# Binder variants against a Fischerella sensor histidine kinase

The target is a response regulator receiver sensor signal transduction histidine kinase from Fischerella, possibly just one domain of it.

Target sequence: MSQESVSATKGNILIVDDQLDNLRVLSTILMDEGYQVCKALNGQMGLIACQTLAPDLILLDINMPDINGYEVCQRLKANWQTCSIPIIFLSVLDDVSDKVKGIKMDGADYITKPFQLEEVVVRVQNQYK

Starting minibinder, the first template: SSSYKKEKIEVFEDFMAFVIANIIRRAEDEGMSEEETEEYAESIEEEWSEMTEKLKEADEEEIEEMLEELESSDNPDDILTMFFIEFLKSLAQ

In silico complex, binder last:
Amino acid sequence: MSQESVSATKGNILIVDDQLDNLRVLSTILMDEGYQVCKALNGQMGLIACQTLAPDLILLDINMPDINGYEVCQRLKANWQTCSIPIIFLSVLDDVSDKVKGIKMDGADYITKPFQLEEVVVRVQNQYK
Amino acid sequence: SSSYKKEKIEVFEDFMAFVIANIIRRAEDEGMSEEETEEYAESIEEEWSEMTEKLKEADEEEIEEMLEELESSDNPDDILTMFFIEFLKSLAQ
């Protein structure tokens, strides 16, 4: 049940995605699993939130209208205060092919859209092991 | 206003609650008294509530005017102002 979300949490997760449906689905899944979830609506909010809130884990959409997720990741990895925070990218399969052009990121993983409950739960749990 | 806009405002309200709580906790860690932090929190929450209530009834032109006013302010680098600017941009898209 959700007793952990009332008195204590498994961890603090930041979700960065400009699509409300994605934020709703992911937050529901992760809150039901006992995580505290903060939602950011664009890349700039995500960058500011990481520096302000210091989340344990970031779920980061790749295709956002202001700053794509790979650039957000690059900026986070370049800052000593945020470089250790693990990042899971939220992607469609076509986006995965584009990461070959980008920077390889330590601790990076991917969750594919549309979201499957088991994939989300397992990928997130692996970051807390 | 549409249900889409209302949902974005709700997401932003939750986001800002986390940000404000973190700001207050840092102030306490740096030695601000309970009375000082309570006054600080009330000031932020009041200003914030007024702005989000205006947004619930604002049309696109009013949102653009709010954005222009914030971007031209004397303190555009304030962390709460930066979040609000980025949120207003998300509404305009």
């Amino acid at each position: 049940m959700s007793q952990e979300s009332v008195s204590a949490t498994k961890g603090n997760i930041l979700i960065v995605d400009d699509q409300l449906d994605n934020l709703r689905v992911l937050s529901t899944i992760l809150m039901d699993e006992g995580y505290q979830v903060c939602k950011a609506l664009n890349g700039q909010m995500g960058l500011i939130a990481c520096q302000t809130l210091a989340p344990d884990l970031i779920l980061l959409d790749i295709n956002m209208p202001d700053i794509n997720g790979y650039e957000v990741c690059q900026r986070l990895k370049a800052n000593w205060q945020t470089c250790s925070i693990p990042i899971i990218f939220l992607s469609v399969l076509d986006d995965v092919s584009d990461k070959v052009k980008g920077i390889k990121m330590d601790g990076a993983d991917y969750i594919t859209k549309p979201f499957q409950l088991e994939e989300v739960v397992v990928r997130v749990q692996n970051q807390y092991k | 206003s549409s249900s889409y806009k209302k949902e974005k405002i709700e997401v932003f309200e939750d986001f800002m609650a986390f940000v404000i709580a973190n700001i207050i906790r840092r102030a306490e860690d740096e030695g601000m008294s309970e009375e000082e932090t309570e006054e600080y929190a009330e000031s932020i929450e009041e200003e914030w509530s007024e702005m989000t209530e205006k947004l619930k009834e604002a049309d696109e032109e009013e949102i653009e005017e709010m954005l222009e006013e914030l971007e031209s302010s004397d303190n555009p680098d304030d962390i709460l102002t930066m979040f609000f600017i980025e949120f207003l941009k998300s509404l305009a898209q």

All structures and outcomes here are computed predictions, not measurements.

## Arg26 to Tyr

Arg26, in the binder's first helix, donates a hydrogen bond to the backbone of the target's Thr52. With Tyr here, the binder is predicted to bind less avidly than the template.

Tyr26 finds no lasting contact. A rigid ring probably cannot follow the flexible arginine's path to that backbone, so Arg26 stays.

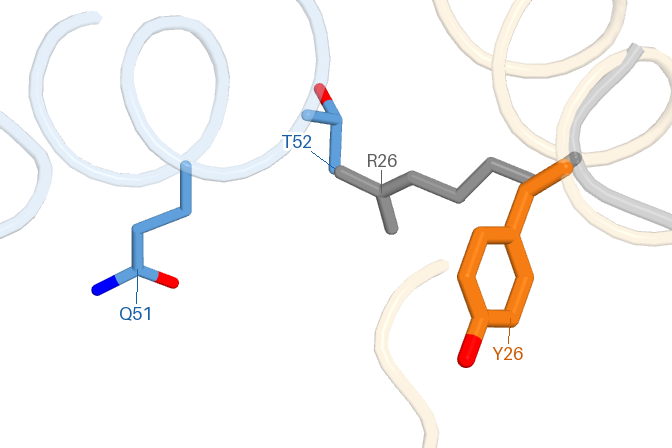
Arg26 to Tyr beside the target's Gln51 and Thr52, with the old side chain gray, the new one orange and target residues blue. Here and below, any dashes link polar atoms that lie close in one sampled model; the text follows the consensus of the predictions, so the two can differ.

## Glu7 to Phe

Glu7, early in helix 1, rests against the target's Leu20 and forms a salt bridge with its Arg24. In the model, the Phe variant performs like the template.

The ring touches the target's Leu20, Leu23, Arg24 and Lys39, but the salt bridge is gone, and the binder's Met82 leaves the target's Ile48. Gains and losses may cancel, and the swap is not kept.

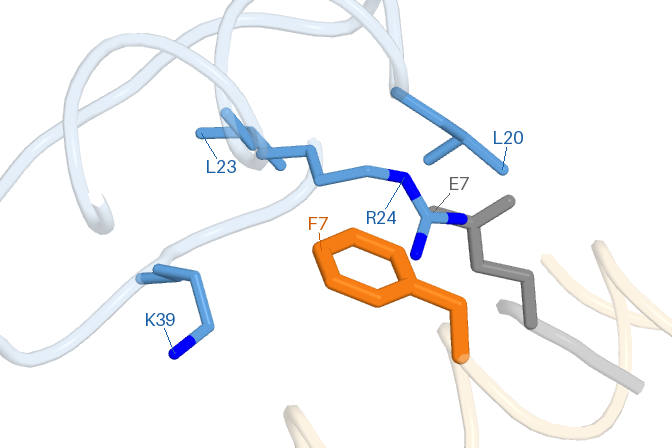
Glu7 to Phe, with the target's Leu20, Leu23, Arg24 and Lys39.

## Glu86 to Gln and Phe87 to Ile

In helix 4, Glu86 has a backbone hydrogen bond with the target's Asn42 and leans on its Gln44, while Phe87 covers its Leu41. The paired change seems to hurt predicted binding.

Gln86 keeps only Gln44, and Ile87 has no steady partner. The binder's Phe12 picks up Leu41, but its Lys8 and Ile79 lose the target's Leu20 and Ile48, respectively. Ile may be too short to replace the ring, though this variant cannot separate the two swaps. Both are dropped.

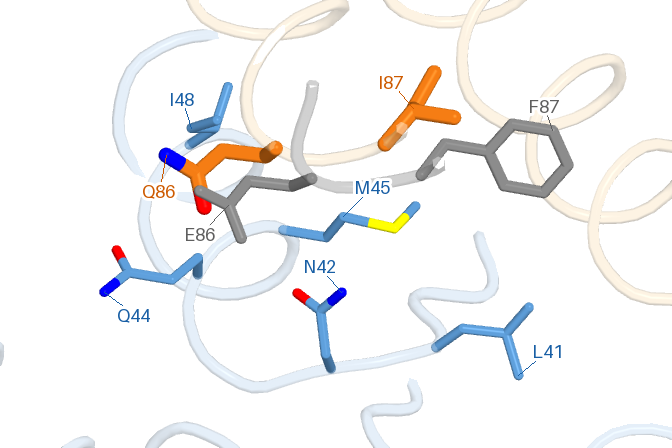
Glu86 to Gln and Phe87 to Ile, near the target's Leu41, Asn42, Gln44, Met45 and Ile48.

## Phe87 to Asn

This time the binder's Phe87, which lies against the target's Leu41, changes alone. Assuming the binder acquires Asn87, the complex is expected to be less stable.

Asn87 only grazes the target's Met45. The binder's Phe12 again takes up Leu41, apparently without making up the loss. Since both hydrophobic Ile and polar Asn lose the contact, the size and reach of Phe probably matter, and it remains.

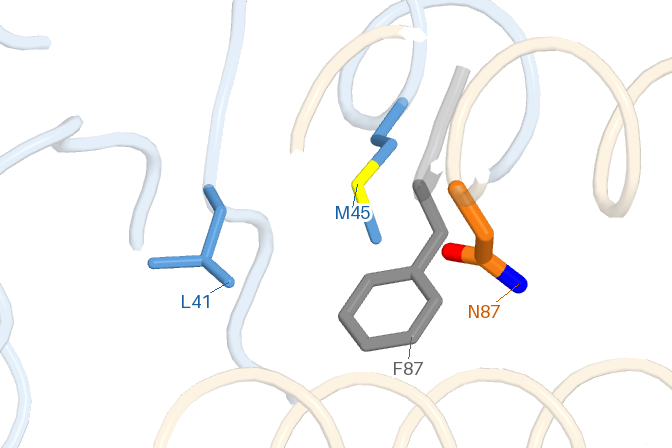
Phe87 to Asn, with the target's Leu41 and Met45.

## Glu7 to Gln

Gln preserves the shape of the binder's Glu7, which touches the target's Leu20, but removes the charge that pairs with its Arg24. The variant's predicted affinity is about the same as the template's.

Gln7 still meets Leu20, without a salt bridge. Two different swaps have now removed that ion pair at no evident cost, so it probably contributes little, as is common for charges exposed to water. The template keeps Glu7.

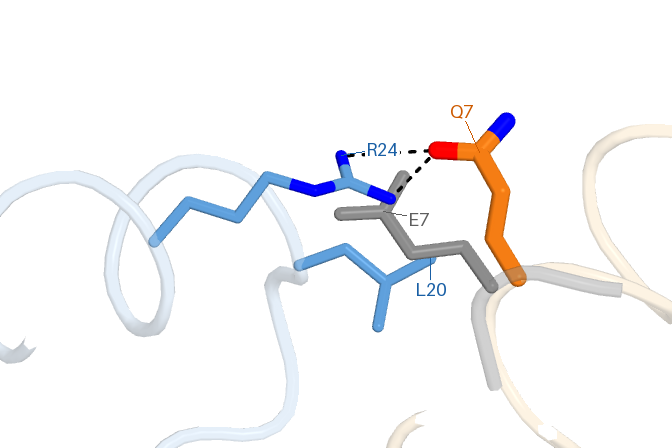
Glu7 to Gln beside the target's Leu20 and Arg24.

## Val11 to Gly and Phe12 to Leu

Within helix 1, Val11 sits against the target's Lys39 and Leu41, and Phe12 against its Met45. Were the binder to take on both swaps, the predicted result would be a large loss of binding.

The model cannot place this variant reliably, so there are no new contacts to read. Gly removes a side chain and tends to destabilize helices, while Leu offers less surface than Phe. Either or both could be responsible, and neither is kept.

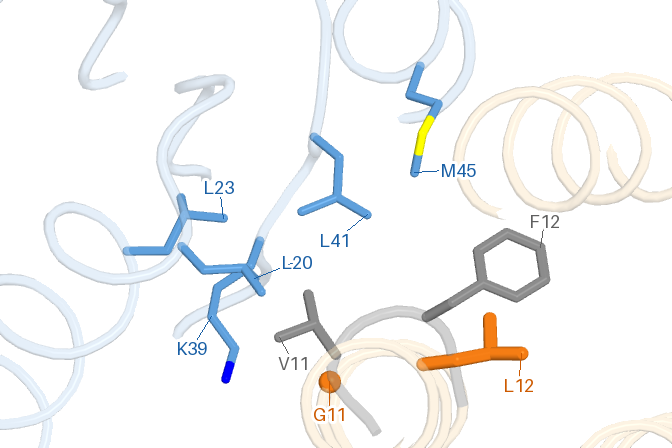
Val11 to Gly and Phe12 to Leu, with the target's Leu20, Leu23, Lys39, Leu41 and Met45.

## Phe12 to Met

Here only Phe12 changes, exchanging the ring that meets the target's Met45 for a flexible hydrophobic chain. The variant should bind less avidly than the template, according to the prediction.

The binder's Met12 settles on no target residue. Hydrophobicity alone seems insufficient here, and a broad, rigid ring probably meets Met45 more reliably. Phe12 stays.

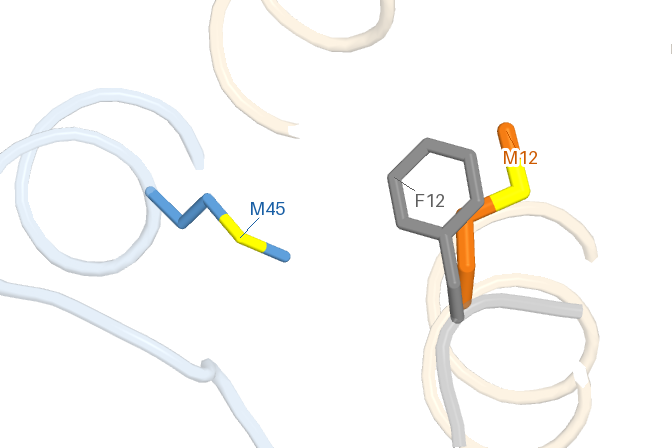
Phe12 to Met next to the target's Met45.

## Lys8 to Glu and Phe12 to Val

The binder's Lys8 lies along the target's Leu20, one helical turn from Phe12 and its contact with the target's Met45. As modelled, this variant underperforms the template.

Glu8 touches Leu20 and also the target's Leu41, but Val12 has no stable contact, and the binder's Tyr4 loses Leu20. The missing ring is a plausible cause, given the Met12 result, although the charge reversal may contribute. The template is unchanged.

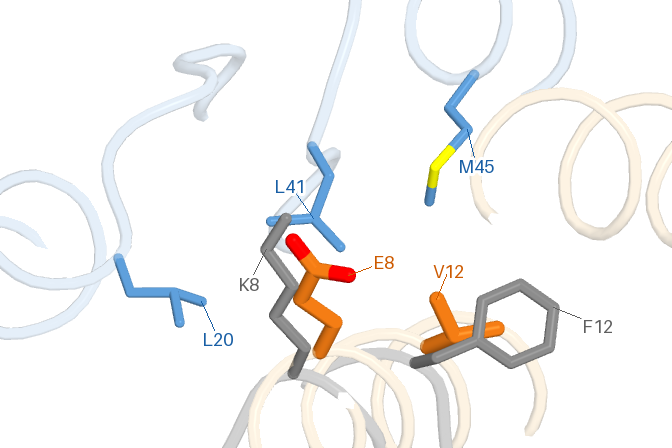
Lys8 to Glu and Phe12 to Val, with the target's Leu20, Leu41 and Met45.

## Phe15 to Tyr and Ser90 to Val

Phe15, midway along helix 1, nestles among the target's Cys38, Ala40, Met45 and Ala49. Ser90, late in helix 4, just brushes the target's Leu41 and Asn42. Together, the swaps seem to help predicted binding.

Tyr15 shifts toward the target's Ala49, Thr52 and Leu53 and hydrogen-bonds to Thr52. Val90 rests on Leu41, while the binder's Met82 loses the target's Ile48. The added hydroxyl and the extra nonpolar cover for Leu41 are both plausible gains, and neither can be credited alone. This variant becomes the template.

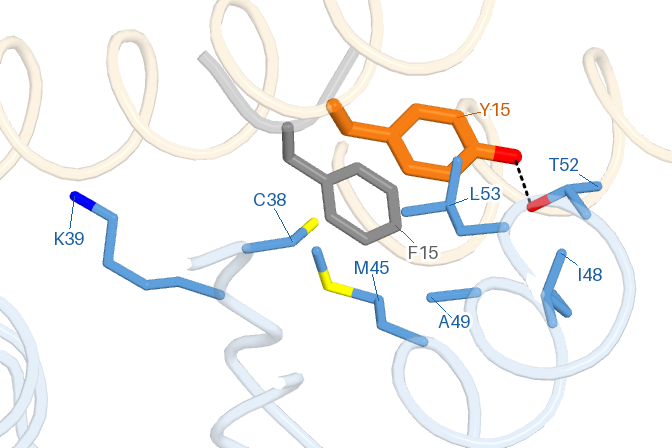
Phe15 to Tyr among the target's Cys38, Met45, Ala49, Thr52 and Leu53.

## Tyr4 to Trp and Glu86 to Arg

Tyr4, at the start of helix 1, touches the target's Leu20, and Glu86 in helix 4 touches its Gln44. Assuming the binder acquires both swaps, the complex is predicted to be far less stable.

No trustworthy bound arrangement emerges, so contacts cannot explain the result. Both side chains grow and one reverses its charge, but this variant cannot show which matters. Both swaps are discarded.

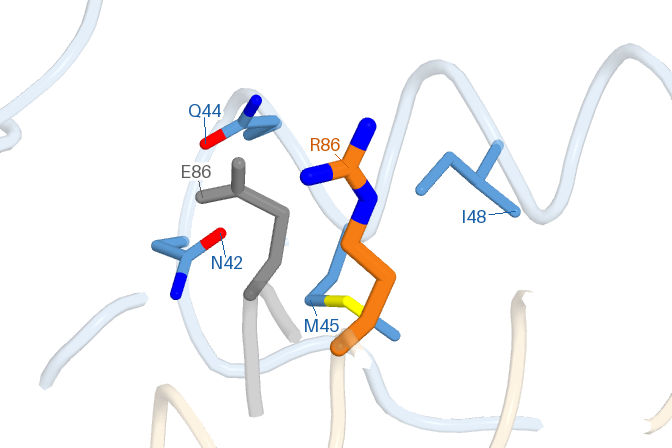
Glu86 to Arg, with the target's Asn42, Gln44, Met45 and Ile48.

## Val11 to Leu and Val90 to Leu

Both binder valines touch the target's Leu41, and Val11 also meets its Lys39. The variant's computed affinity is much lower than the template's.

The leucines keep those partners, yet the binder's Phe87 loses the target's Leu41 and Met45, and its Ile79 loses the target's Ile48. One or both longer side chains may crowd the area around Leu41 and push helix 4 aside. The valines stay.

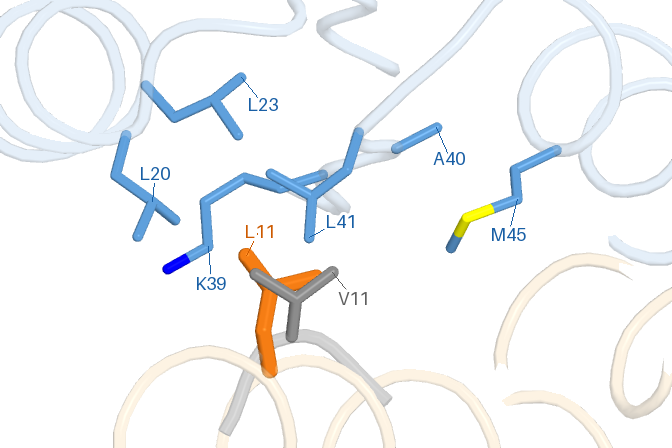
Val11 to Leu, near the target's Leu20, Leu23, Lys39, Leu41 and Met45.

## Phe18 to Lys

Phe18, in helix 1, lies across the target's Gln36, Val37 and Cys38, a largely strand-like stretch, and reaches its Leu53. Were the binder to take on Lys18, the predicted result would be an improvement in binding.

Lys18 keeps Cys38 and hydrogen-bonds to the backbone of Val37. The binder's Val90 gains the target's Asn42, while its Asp14 loses a salt bridge with the target's Lys39. This spot probably suits lysine because its carbon chain can cover nonpolar atoms while its charged tip reaches backbone or water. Lys18 joins the template.

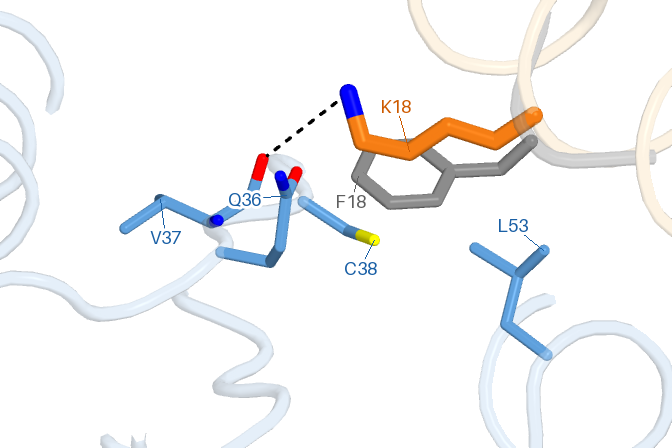
Phe18 to Lys, with the target's Gln36, Val37, Cys38 and Leu53.

## Glu86 to Arg

The binder's Glu86 touches the target's Gln44 and sits near its Asp66, which carries the same negative charge. With Arg here, the binder is expected to bind far less avidly than the template.

Arg86 touches the target's Gln44 and Ile48 but forms no salt bridge with Asp66. The binder's Tyr15 loses its hydrogen bond to the target's Thr52, and its Ile79 leaves the target's Ile48 and Gln51. New contacts from the binder's Tyr15, Val19 and Asn22 apparently do not compensate.

The long arginine may disturb how the helices sit, and it could account for the earlier result with Trp4. Glu86 stays.

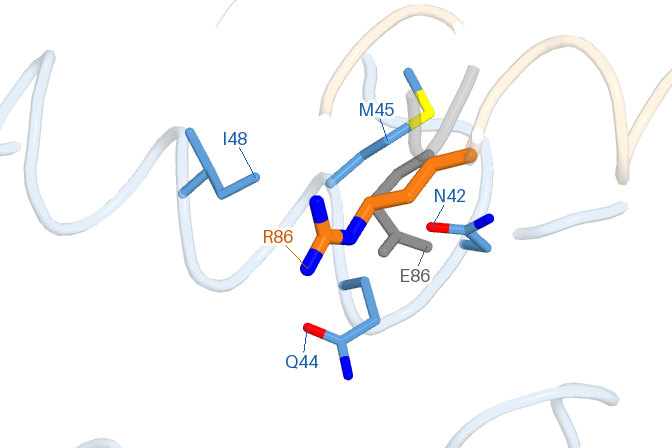
Glu86 to Arg beside the target's Asn42, Gln44, Met45 and Ile48.

## Glu68 to Lys

Glu68, in the binder's third helix, has no persistent contact with the target. In the prediction, the Lys variant performs much like the template.

Lys68 also finds no partner, and the only new contact is between the binder's Lys18 and the target's Gln36. The charge is probably too remote to matter, and the swap is not kept.

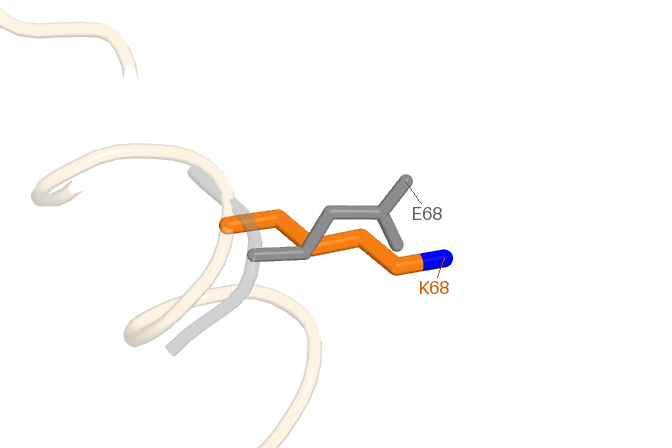
Glu68 to Lys, with no target residue close enough to draw.

## Phe83 to Val

Phe83, in helix 4, presses on the target's helical residues Met45 and Ile48. The change to Val seems to help predicted binding.

Val83 retains only Ile48, but helix 1 adjusts. The binder's Phe12 regains Met45, and its Tyr15 reaches the target's Ala40 and hydrogen-bonds to the backbone of Met45. Tyr15 gives up its bond to the target's Thr52 and its contact with Leu53, while the binder's Lys18 loses its backbone bond to the target's Val37.

Removing a bulky ring probably gives Tyr15 room to settle more snugly. Val83 is carried into the template.

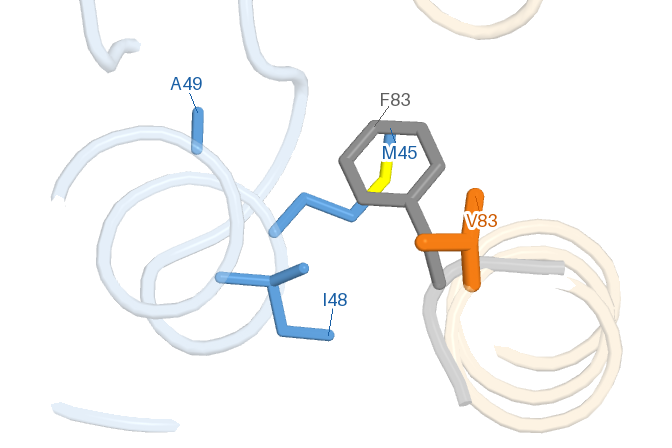
Phe83 to Val, with the target's Met45, Ile48 and Ala49.

## Lys8 to Tyr

In this template, the binder's Lys8 spans the target's Leu20 and Leu41. Assuming it becomes Tyr, the modelled complex is about as stable as before.

Tyr8 touches the same leucines, while the binder's Tyr4 loses Leu20. The ring may simply replace surface that the lysine chain and Tyr4 already supply. Lys8 remains.

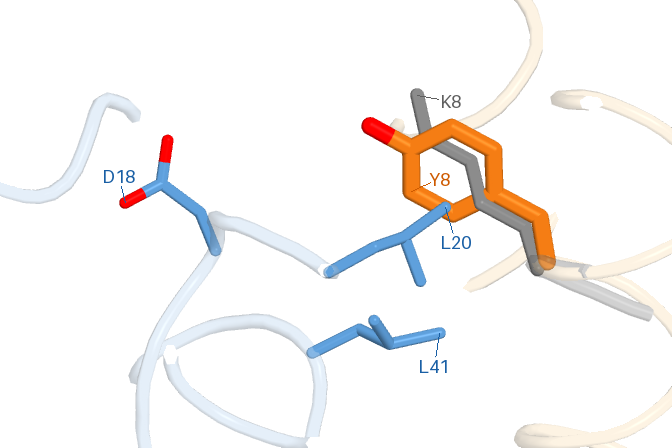
Lys8 to Tyr, near the target's Asp18, Leu20 and Leu41.

## Val19 to Ile and Glu86 to Gln

The binder's Val19 skims the target's Thr52 and Leu53. Its Glu86 hydrogen-bonds to the target's Asn42, touches Gln44 and Met45, and remains near the like-charged Asp66. The variant's predicted affinity is roughly that of the template.

Ile19 makes firmer contact with Leu53, and Gln86 preserves the hydrogen bond and packing. Unless the swaps offset each other, neither the extra methyl group nor relief of the repulsion matters much. This also suggests that Ile87 is the likelier cause of the earlier loss with Gln86. Neither swap is adopted.

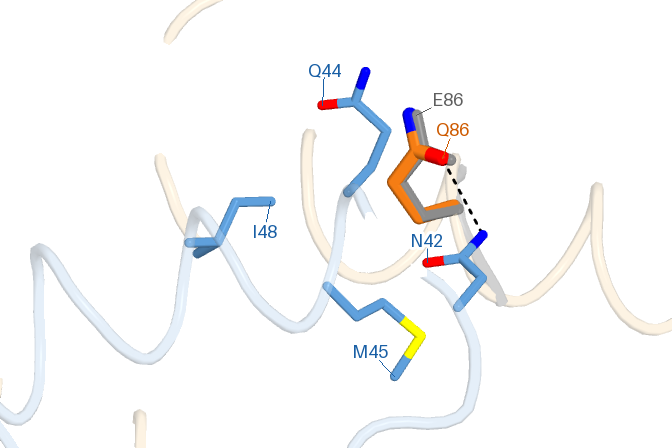
Glu86 to Gln, with the target's Asn42, Gln44, Met45 and Ile48.

## Val11 to Ile

The binder's Val11 still sits against the target's Lys39 and Leu41. Were it to become Ile, the predicted result would be essentially no change in binding.

Ile11 keeps both partners. The binder's Arg26 gains a hydrogen bond to the backbone of the target's Gln51, and its Glu86 loses the target's Met45. Ile branches next to the backbone just as Val does, which may explain why it fits. The template keeps Val11.

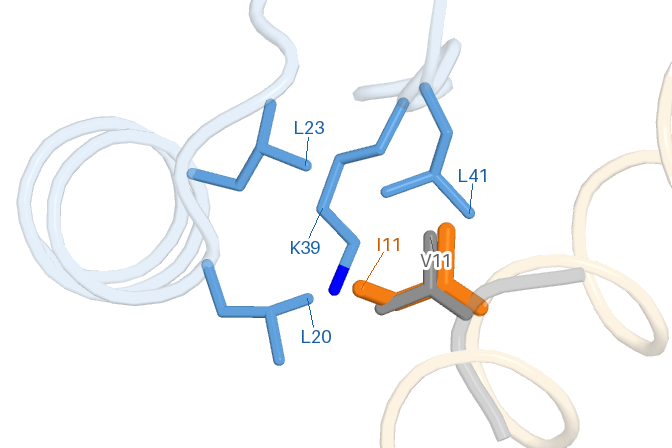
Val11 to Ile beside the target's Leu20, Leu23, Lys39 and Leu41.

## The best design

The best design carries Phe15 to Tyr, Phe18 to Lys, Phe83 to Val and Ser90 to Val. It is predicted to bind far better than the starting binder, with a confidently modelled interface.

Final sequence: SSSYKKEKIEVFEDYMAKVIANIIRRAEDEGMSEEETEEYAESIEEEWSEMTEKLKEADEEEIEEMLEELESSDNPDDILTMVFIEFLKVLAQ

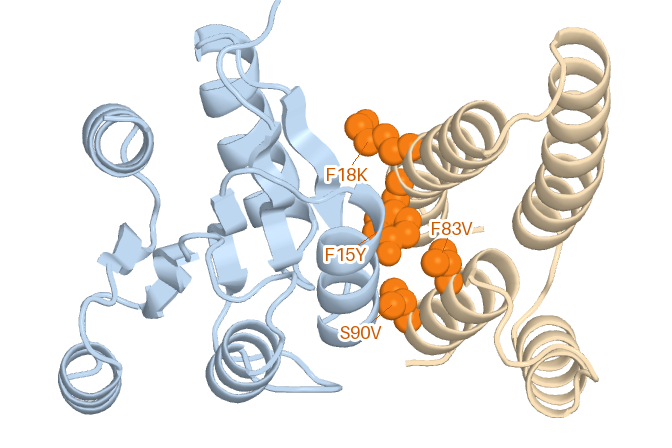
The final complex, with the target pale blue, the binder pale orange and side chains that differ from the start as orange spheres.

## What this target wants from a binder

The predictions favor helices 1 and 4 closing around the target's Leu41 and Met45. They favor aromatic rings at binder positions 12 and 87, Val or Ile at 11, and Tyr15 together with Val90. Tyr15 fills the site around the target's Cys38, Ala40, Met45 and Ala49, with a small hydrophobic residue at binder position 83 apparently leaving it room.

Toward the edges, the models prefer Lys to Phe at binder position 18, prefer Arg to Tyr at 26, and accept Glu or Gln at 86. Positions 7, 8 and 68 look tolerant, with no gain from an added ring at 7 or 8.

The predictions argue against shrinking the binder's Phe12 or Phe87, pairing Gly11 with Leu12, placing Leu at both 11 and 90, and putting Arg at 86. Overall, they favor side chains sized so that their neighbors can also reach the target.